Mutating an antibody against a STAS/SEC14 domain-containing protein

The target is a STAS/SEC14 domain-containing protein from Gammaproteobacteria: MEVTTQWQDNCLTVPVNTSNGSNSLYETLTEAHTVASSQSAKEGWATIFQINEETTISSIDHLSSLFDFETWAKNKGCVSLAIVMPEAMLDNYEAITPLLQLMHKRARVFFNLEDAQQWSIEMKQARRRELLH

The starting antibody Fv, numbered sequentially along its heavy (H:) and light (L:) chains, is: VH: EVQLQQSGAEVVRSGASVKLSCTASGFTLTRYFIHWVKQRPEKGLEWIGWISQLGNPFYVPKFQGKATMTADTSSNTAYLQLSSLTSEDTAVYYCNAAHSYNWLVFAYWGQGTLVTVSA VL: DIVMTQSQKFMSTSVGDRVSITCKASQNVNSLLAWYQQKPGQSPKLMIYSADDRFTGVPDRFTGSGSGTDFTLTISNMQSEDLADYFCQQYYSLPLTFGAGTKLELK

Backbone model:
């Protein structure tokens, strides 16, 4: 698992570490803003959040921060948000309900990185086709 | 195209067990959650649970001990075993495939298998 | 468990009508609600998810609306092939639960 936010091929990949003794969600999202902002502004980039079993997204502050980031990213040309989480988090279904509220045509949950990456490519390609018309 | 083909109707005795199958074509089980749903005319639809793309089952508490869900990726087939059958188990059983990215919404349904439990 | 209530079991309608089918949840389910169509002798088909998102291949005469506890499936310009049983399903909390259905019939 990657431990730092990375930008590659117009895709921002954000490892989310919100467990006790690790970076707060705020610090993680601040790093993500910084990395994405340091790139040339380009229409049609994608974001992938990688969540681990230690991640807890249960507070109102955590939910509002995720919505704020998604809104900011969209305004900067981001076309999709993928959230990758281990299936073990389904053992505590109520903890992931806030993530389900982010799910819409441009935001989805995945259980492995490869599927998230492929979907992100499809979303970037769909935006390219739209701009050509 | 995604298709789910379920095994044929079963007539089984009270107290016995039955194992239903659900074979996928047009996709592999490794990309889908397979759900099972029980339908009786007077009781409507009841969700039994899922088996994840990694083979991890979840059971509604009332079906714990009654239902056993498994999957065989080599044959691309999911199974539902019902044990200690009673007349309450007489129903149509559907398998459903849900993409892992929308795993709680039943996008594709098998044709259903009627299980009839006789005395 | 979240109880899903469809207060009308049957609705009489005619081709060309606008039909609205309601579904009420016993507690807030946000927008995590799906609608299914089941014709006699057939398995159910997914029509709407996320309260208002049409599934692939579903005609745009089918519209979902609502959030929280009150949801509506609307069929504009009803067609004869739309005669079926329609039921809702919440996926806000486990176990997943379904409404009892509303059956559309010709007048």

All structures and binding effects here come from computation, not measurement.

H:Y101, in CDR-H3, lies against the target's R108 and F110. Does H:Y101A make this a better or a worse binder? A far better one, by prediction, and this mutant becomes the parent sequence. The pose shifts, and the alanine makes a backbone hydrogen bond to R108 while touching target F110 and D115. Elsewhere, L:N30 gains a hydrogen bond to the backbone of target M103, and H:N56 loses one to target E87. Removing the ring probably lets the loop settle closer.

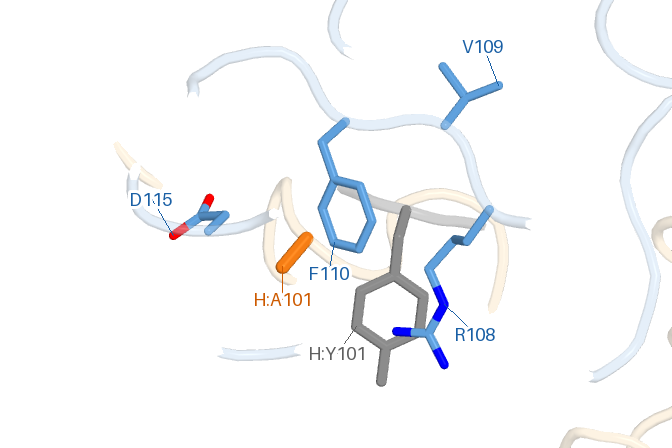
H:Y101A is shown with the old side chain gray, the new one orange, and target R108, V109, F110 and D115 blue. Dashes in these pictures mark polar contacts in a single prediction; only those that persist from model to model count as bonds in the text.

L:S31, in CDR-L1, has no steady partner on the target. In which direction does L:S31Y shift affinity? Downward, the prediction says. The tyrosine reaches target K105, but L:N30 loses its hydrogen bond and L:L32 its contact with target H104. The bulky ring seems to cost its neighbours more than it adds.

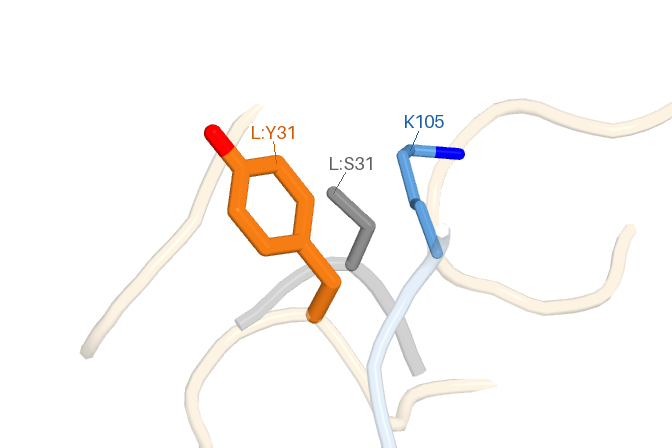
L:S31Y is shown beside target K105.

L:L94, in CDR-L3, rests against target Y93, I96 and L100. Should L:L94K count as a downgrade from the parent sequence? Yes, a large predicted downgrade. Lysine keeps only Y93, the pose shifts, and the hydrogen bonds made by H:A101 and L:N30 disappear. A charged side chain probably suits this hydrophobic patch poorly.

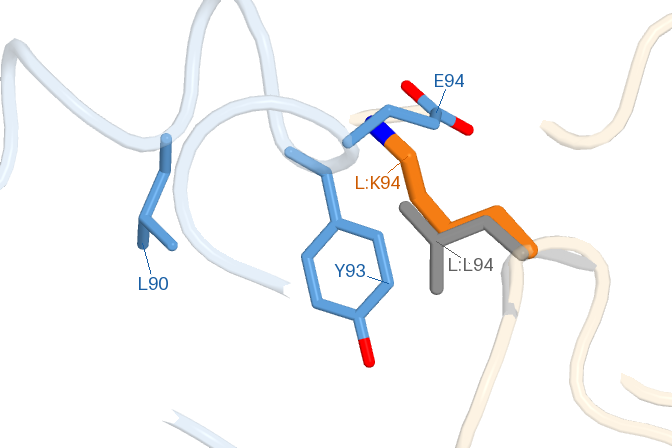
L:L94K is shown with target L90, Y93 and E94, the old binder laid onto the new pose.

L:D52, in CDR-L2, forms a salt bridge with target K105. Is L:D52K a gain-of-binding mutation? No, modelled binding falls sharply. The new lysine finds no lasting contact, and the antibody takes a different pose. The likely cause is that an attraction to K105 has become a repulsion.

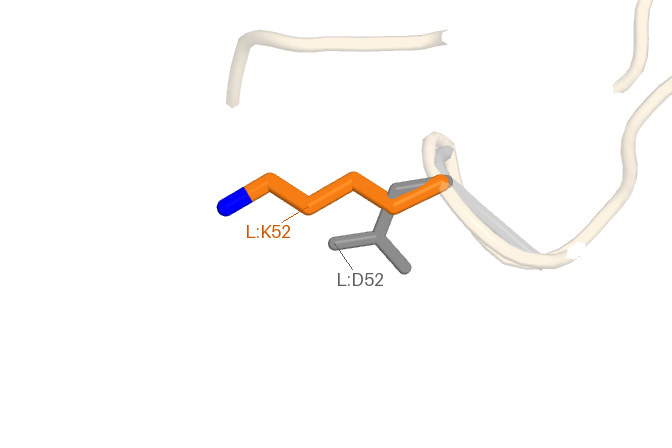
L:D52K is shown with the old binder laid onto the new pose and no target residue near enough to draw.

H:A101 has its backbone hydrogen bond to target R108 and touches F110 and D115. Does H:A101F enhance binding? No, it greatly reduces predicted binding. Phenylalanine lies against R108 and F110 as the original tyrosine does, and the backbone bond is gone. Both aromatic residues fare much worse than alanine, which points to ring bulk as the trouble.

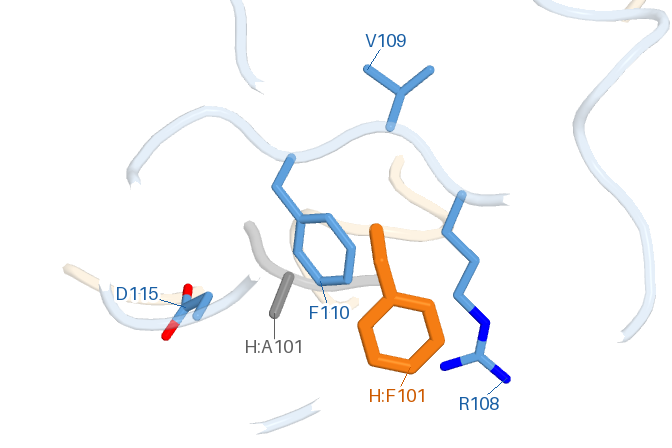
H:A101F appears among target R108, V109, F110 and D115.

The framework residue L:Y49 only grazes target R108. Would you keep L:Y49K or drop it? Drop it; binding is expected to suffer badly. The mutant has no reliable pose, so its contacts cannot explain the loss. Placing a positive charge near R108 is one plausible cause.

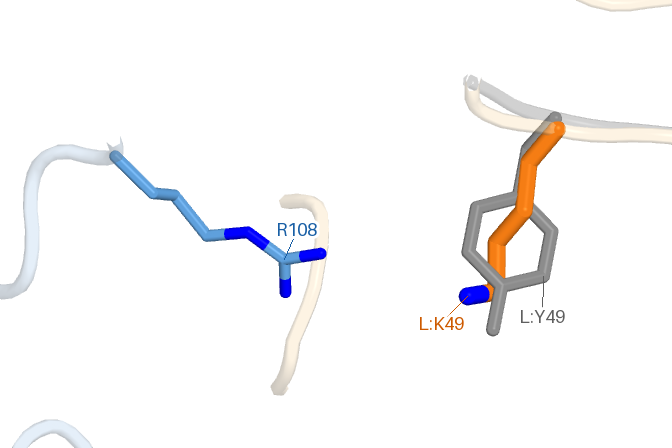
L:Y49K is laid onto the parent's pose beside target R108.

H:N102, in CDR-H3, also makes only slight contact with target R108. Is the antibody a better or a worse binder with H:N102K? Much worse, as computed. The lysine lies against R108, and neighbouring H:A101 loses its backbone bond to that residue. The added contact brings two positive side chains together, which may unsettle the loop.

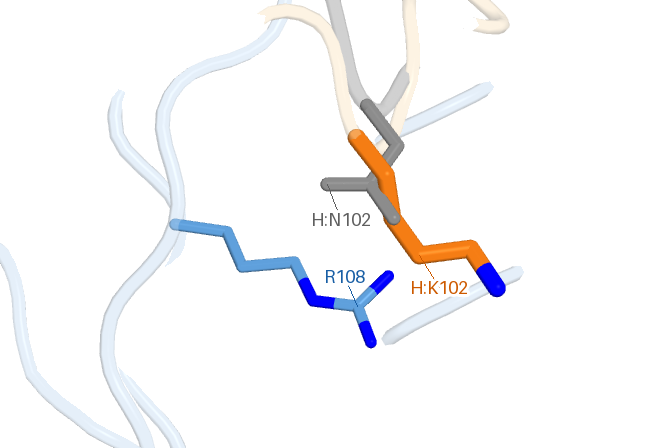
H:N102K is drawn next to target R108.

H:W103, in CDR-H3, sits against target L90 and F111. Which way does H:W103M move affinity? Steeply downward, by prediction. Methionine keeps F111 but loses L90, and a new contact between H:N102 and target R108 does not compensate. Hydrophobic character alone seems insufficient here, where the broad tryptophan ring can span both partners.

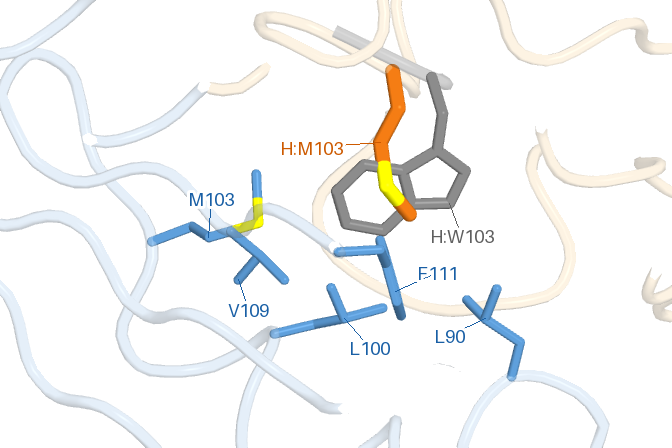
H:W103M is shown with target L90, L100, M103, V109 and F111.

H:F33, in CDR-H1, contacts target E87, L90 and F111. Is H:F33N a step down from the parent sequence? Yes, a long step down in predicted binding. No dependable pose emerges, so there are no new contacts to interpret. A small polar amide presumably cannot replace a ring against L90 and F111.

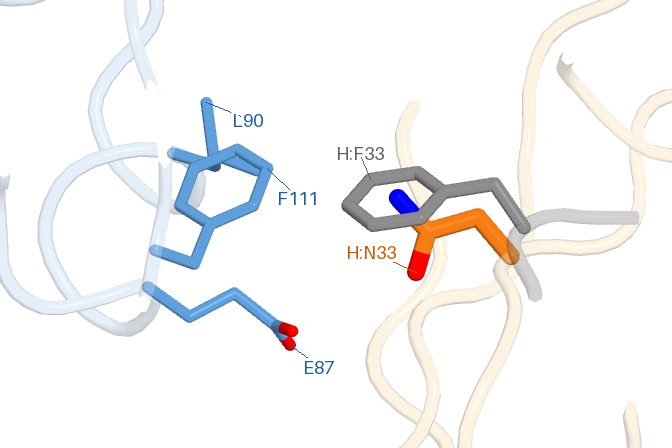
H:F33N is laid onto the parent's pose near target E87, L90 and F111.

H:S100, in CDR-H3, lightly brushes target F111 and D115. Should we expect H:S100L to gain binding? No, the computed result is a heavy loss. Leucine skims target E87, V109, F111, N112 and D115 without packing firmly, while H:W103 gains a hydrogen bond to the V109 backbone. These contacts do not explain the loss, though the site may be too tight for leucine.

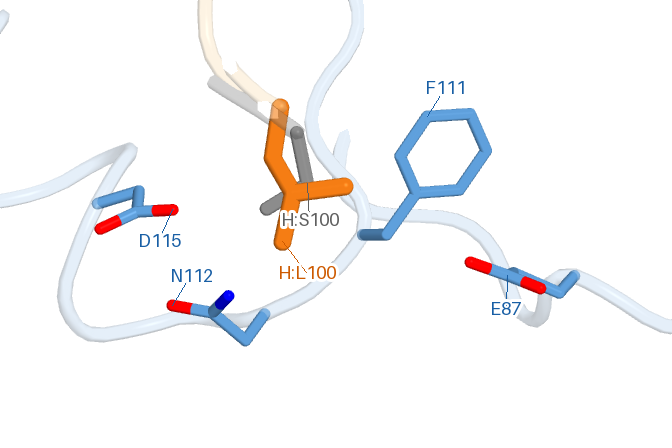
H:S100L appears with target E87, F111, N112 and D115.

H:S52, in CDR-H2, hydrogen-bonds to target E87. Does H:S52E strengthen binding? No, it weakens binding in the model. The glutamate puts a negative charge close to E87, and H:L54 loses its contact with that residue. Trading a hydrogen bond for repulsion probably accounts for the decline.

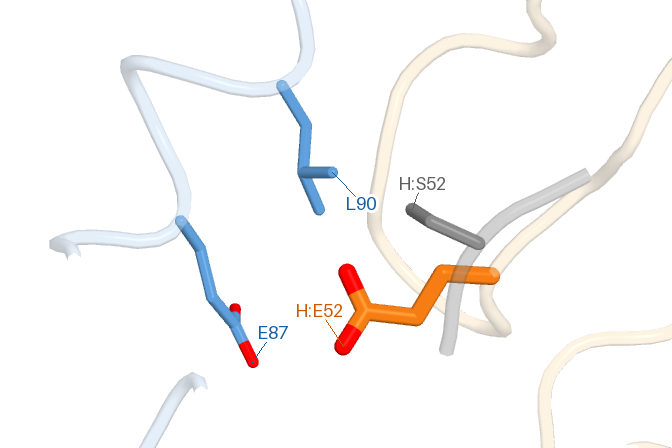
H:S52E is drawn beside target E87 and L90.

L:N30, in CDR-L1, hydrogen-bonds to the backbone of target M103. Would you keep or drop L:N30T? Either would do; predicted binding is about the same, and the parent sequence stays as it is. Threonine gives up the bond and rests against target H104, so one contact apparently offsets the other.

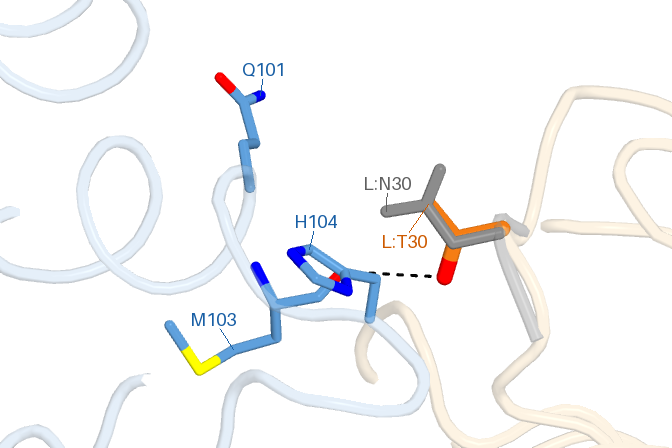
L:N30T is shown with target Q101, M103 and H104.

Return to H:S100 and its light touch on target F111 and D115. Does H:S100D give a better or a worse binder? A far worse one, by prediction. The pose shifts, the aspartate only grazes target R108, and H:A101 loses both its backbone bond and its contact with target F110. Repulsion from D115 may contribute, but since leucine also fares badly, the position seems to need something both small and uncharged.

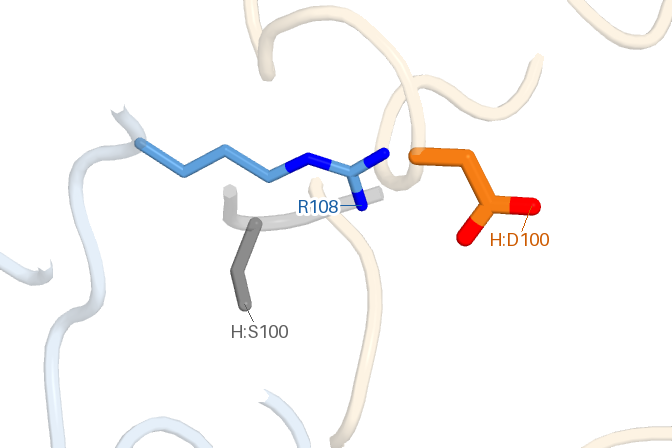
H:S100D is shown near target R108, the old binder laid onto the new pose.

L:S31 still lacks a steady target contact in the parent sequence. In which direction does L:S31D move affinity? Upward; predicted affinity rises, and this mutant becomes the parent sequence. Aspartate lies against target H104 and K105 and hydrogen-bonds to the K105 backbone. Unlike tyrosine, it is probably short enough to fit without disturbing its neighbours, and its charge suits the nearby lysine.

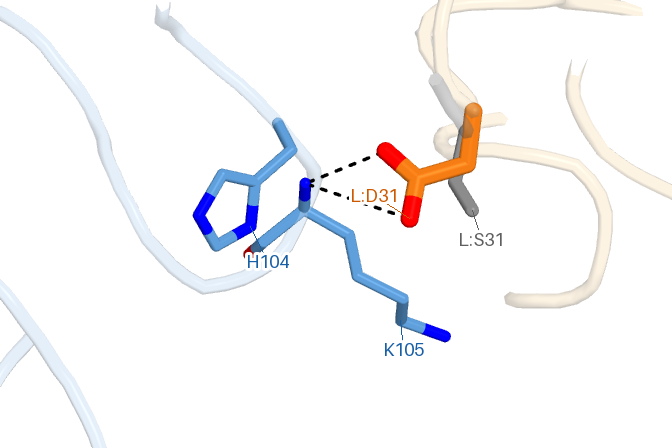
L:S31D appears beside target H104 and K105.

L:S93, in CDR-L3, makes only glancing contact with target Y93. Is L:S93K a downgrade? No, it is predicted to be a lateral move, and it is not carried forward. The lysine has no steady target contact, which suggests that little is at stake at this position.

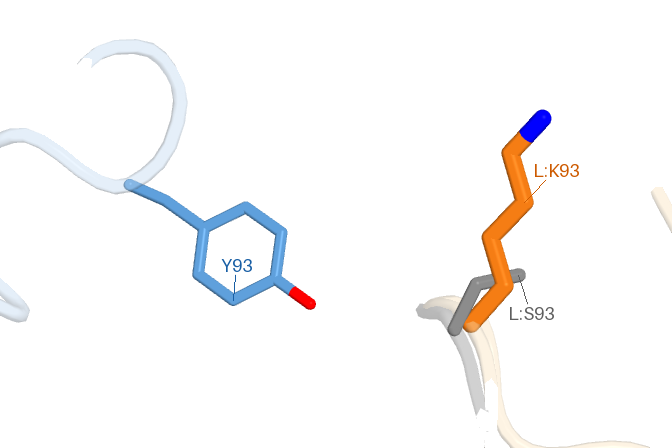
L:S93K is drawn near target Y93.

The best design overall is H:Y101A+L:S31D, predicted to bind far better than the starting antibody, with a confidently modelled interface. Its sequence is: VH: EVQLQQSGAEVVRSGASVKLSCTASGFTLTRYFIHWVKQRPEKGLEWIGWISQLGNPFYVPKFQGKATMTADTSSNTAYLQLSSLTSEDTAVYYCNAAHSANWLVFAYWGQGTLVTVSA VL: DIVMTQSQKFMSTSVGDRVSITCKASQNVNDLLAWYQQKPGQSPKLMIYSADDRFTGVPDRFTGSGSGTDFTLTISNMQSEDLADYFCQQYYSLPLTFGAGTKLELK

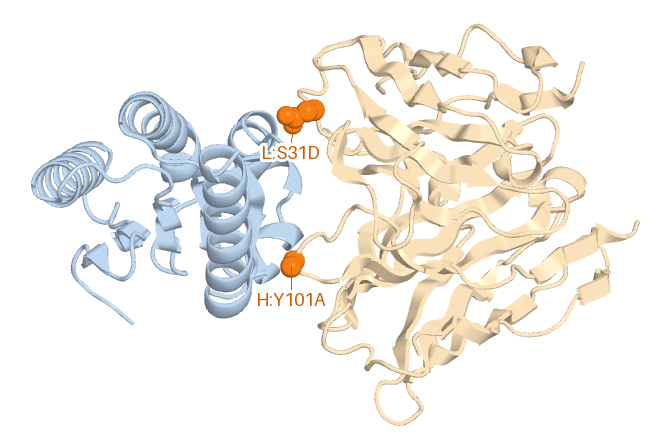
The final complex is shown with the target pale blue, the binder pale orange, and side chains that differ from the start as orange spheres.

What, then, does this target want from a binder? The predictions favor large aromatic side chains at H:33 and H:103 against target L90 and F111, and a hydrophobic residue such as leucine at L:94 against target Y93. In CDR-H3 they favor small residues, serine at H:100 and alanine at H:101, which appear to let the backbone reach target R108.

Around these positions, the predictions favor complementary polar groups. Target K105 is met by three aspartates, with L:D31 bonding to its backbone and L:D52 and L:D53 forming salt bridges. Target E87 suits a neutral hydrogen-bond donor such as H:S52. Target D115 pairs with H:R31, although that residue, like L:D53, is untested by mutation.

The changes to avoid are rings at H:101 or L:31, larger side chains at H:100, loss of the rings at H:33 or H:103, negative charge facing target E87, and positive charge near target K105, R108 or the hydrophobic patch under L:L94. Threonine at L:30 and lysine at L:93 are tolerated without predicted gain. Light contact alone does not make a position free to change, however, since the mutations at L:49, H:100 and H:102 all carry large predicted costs.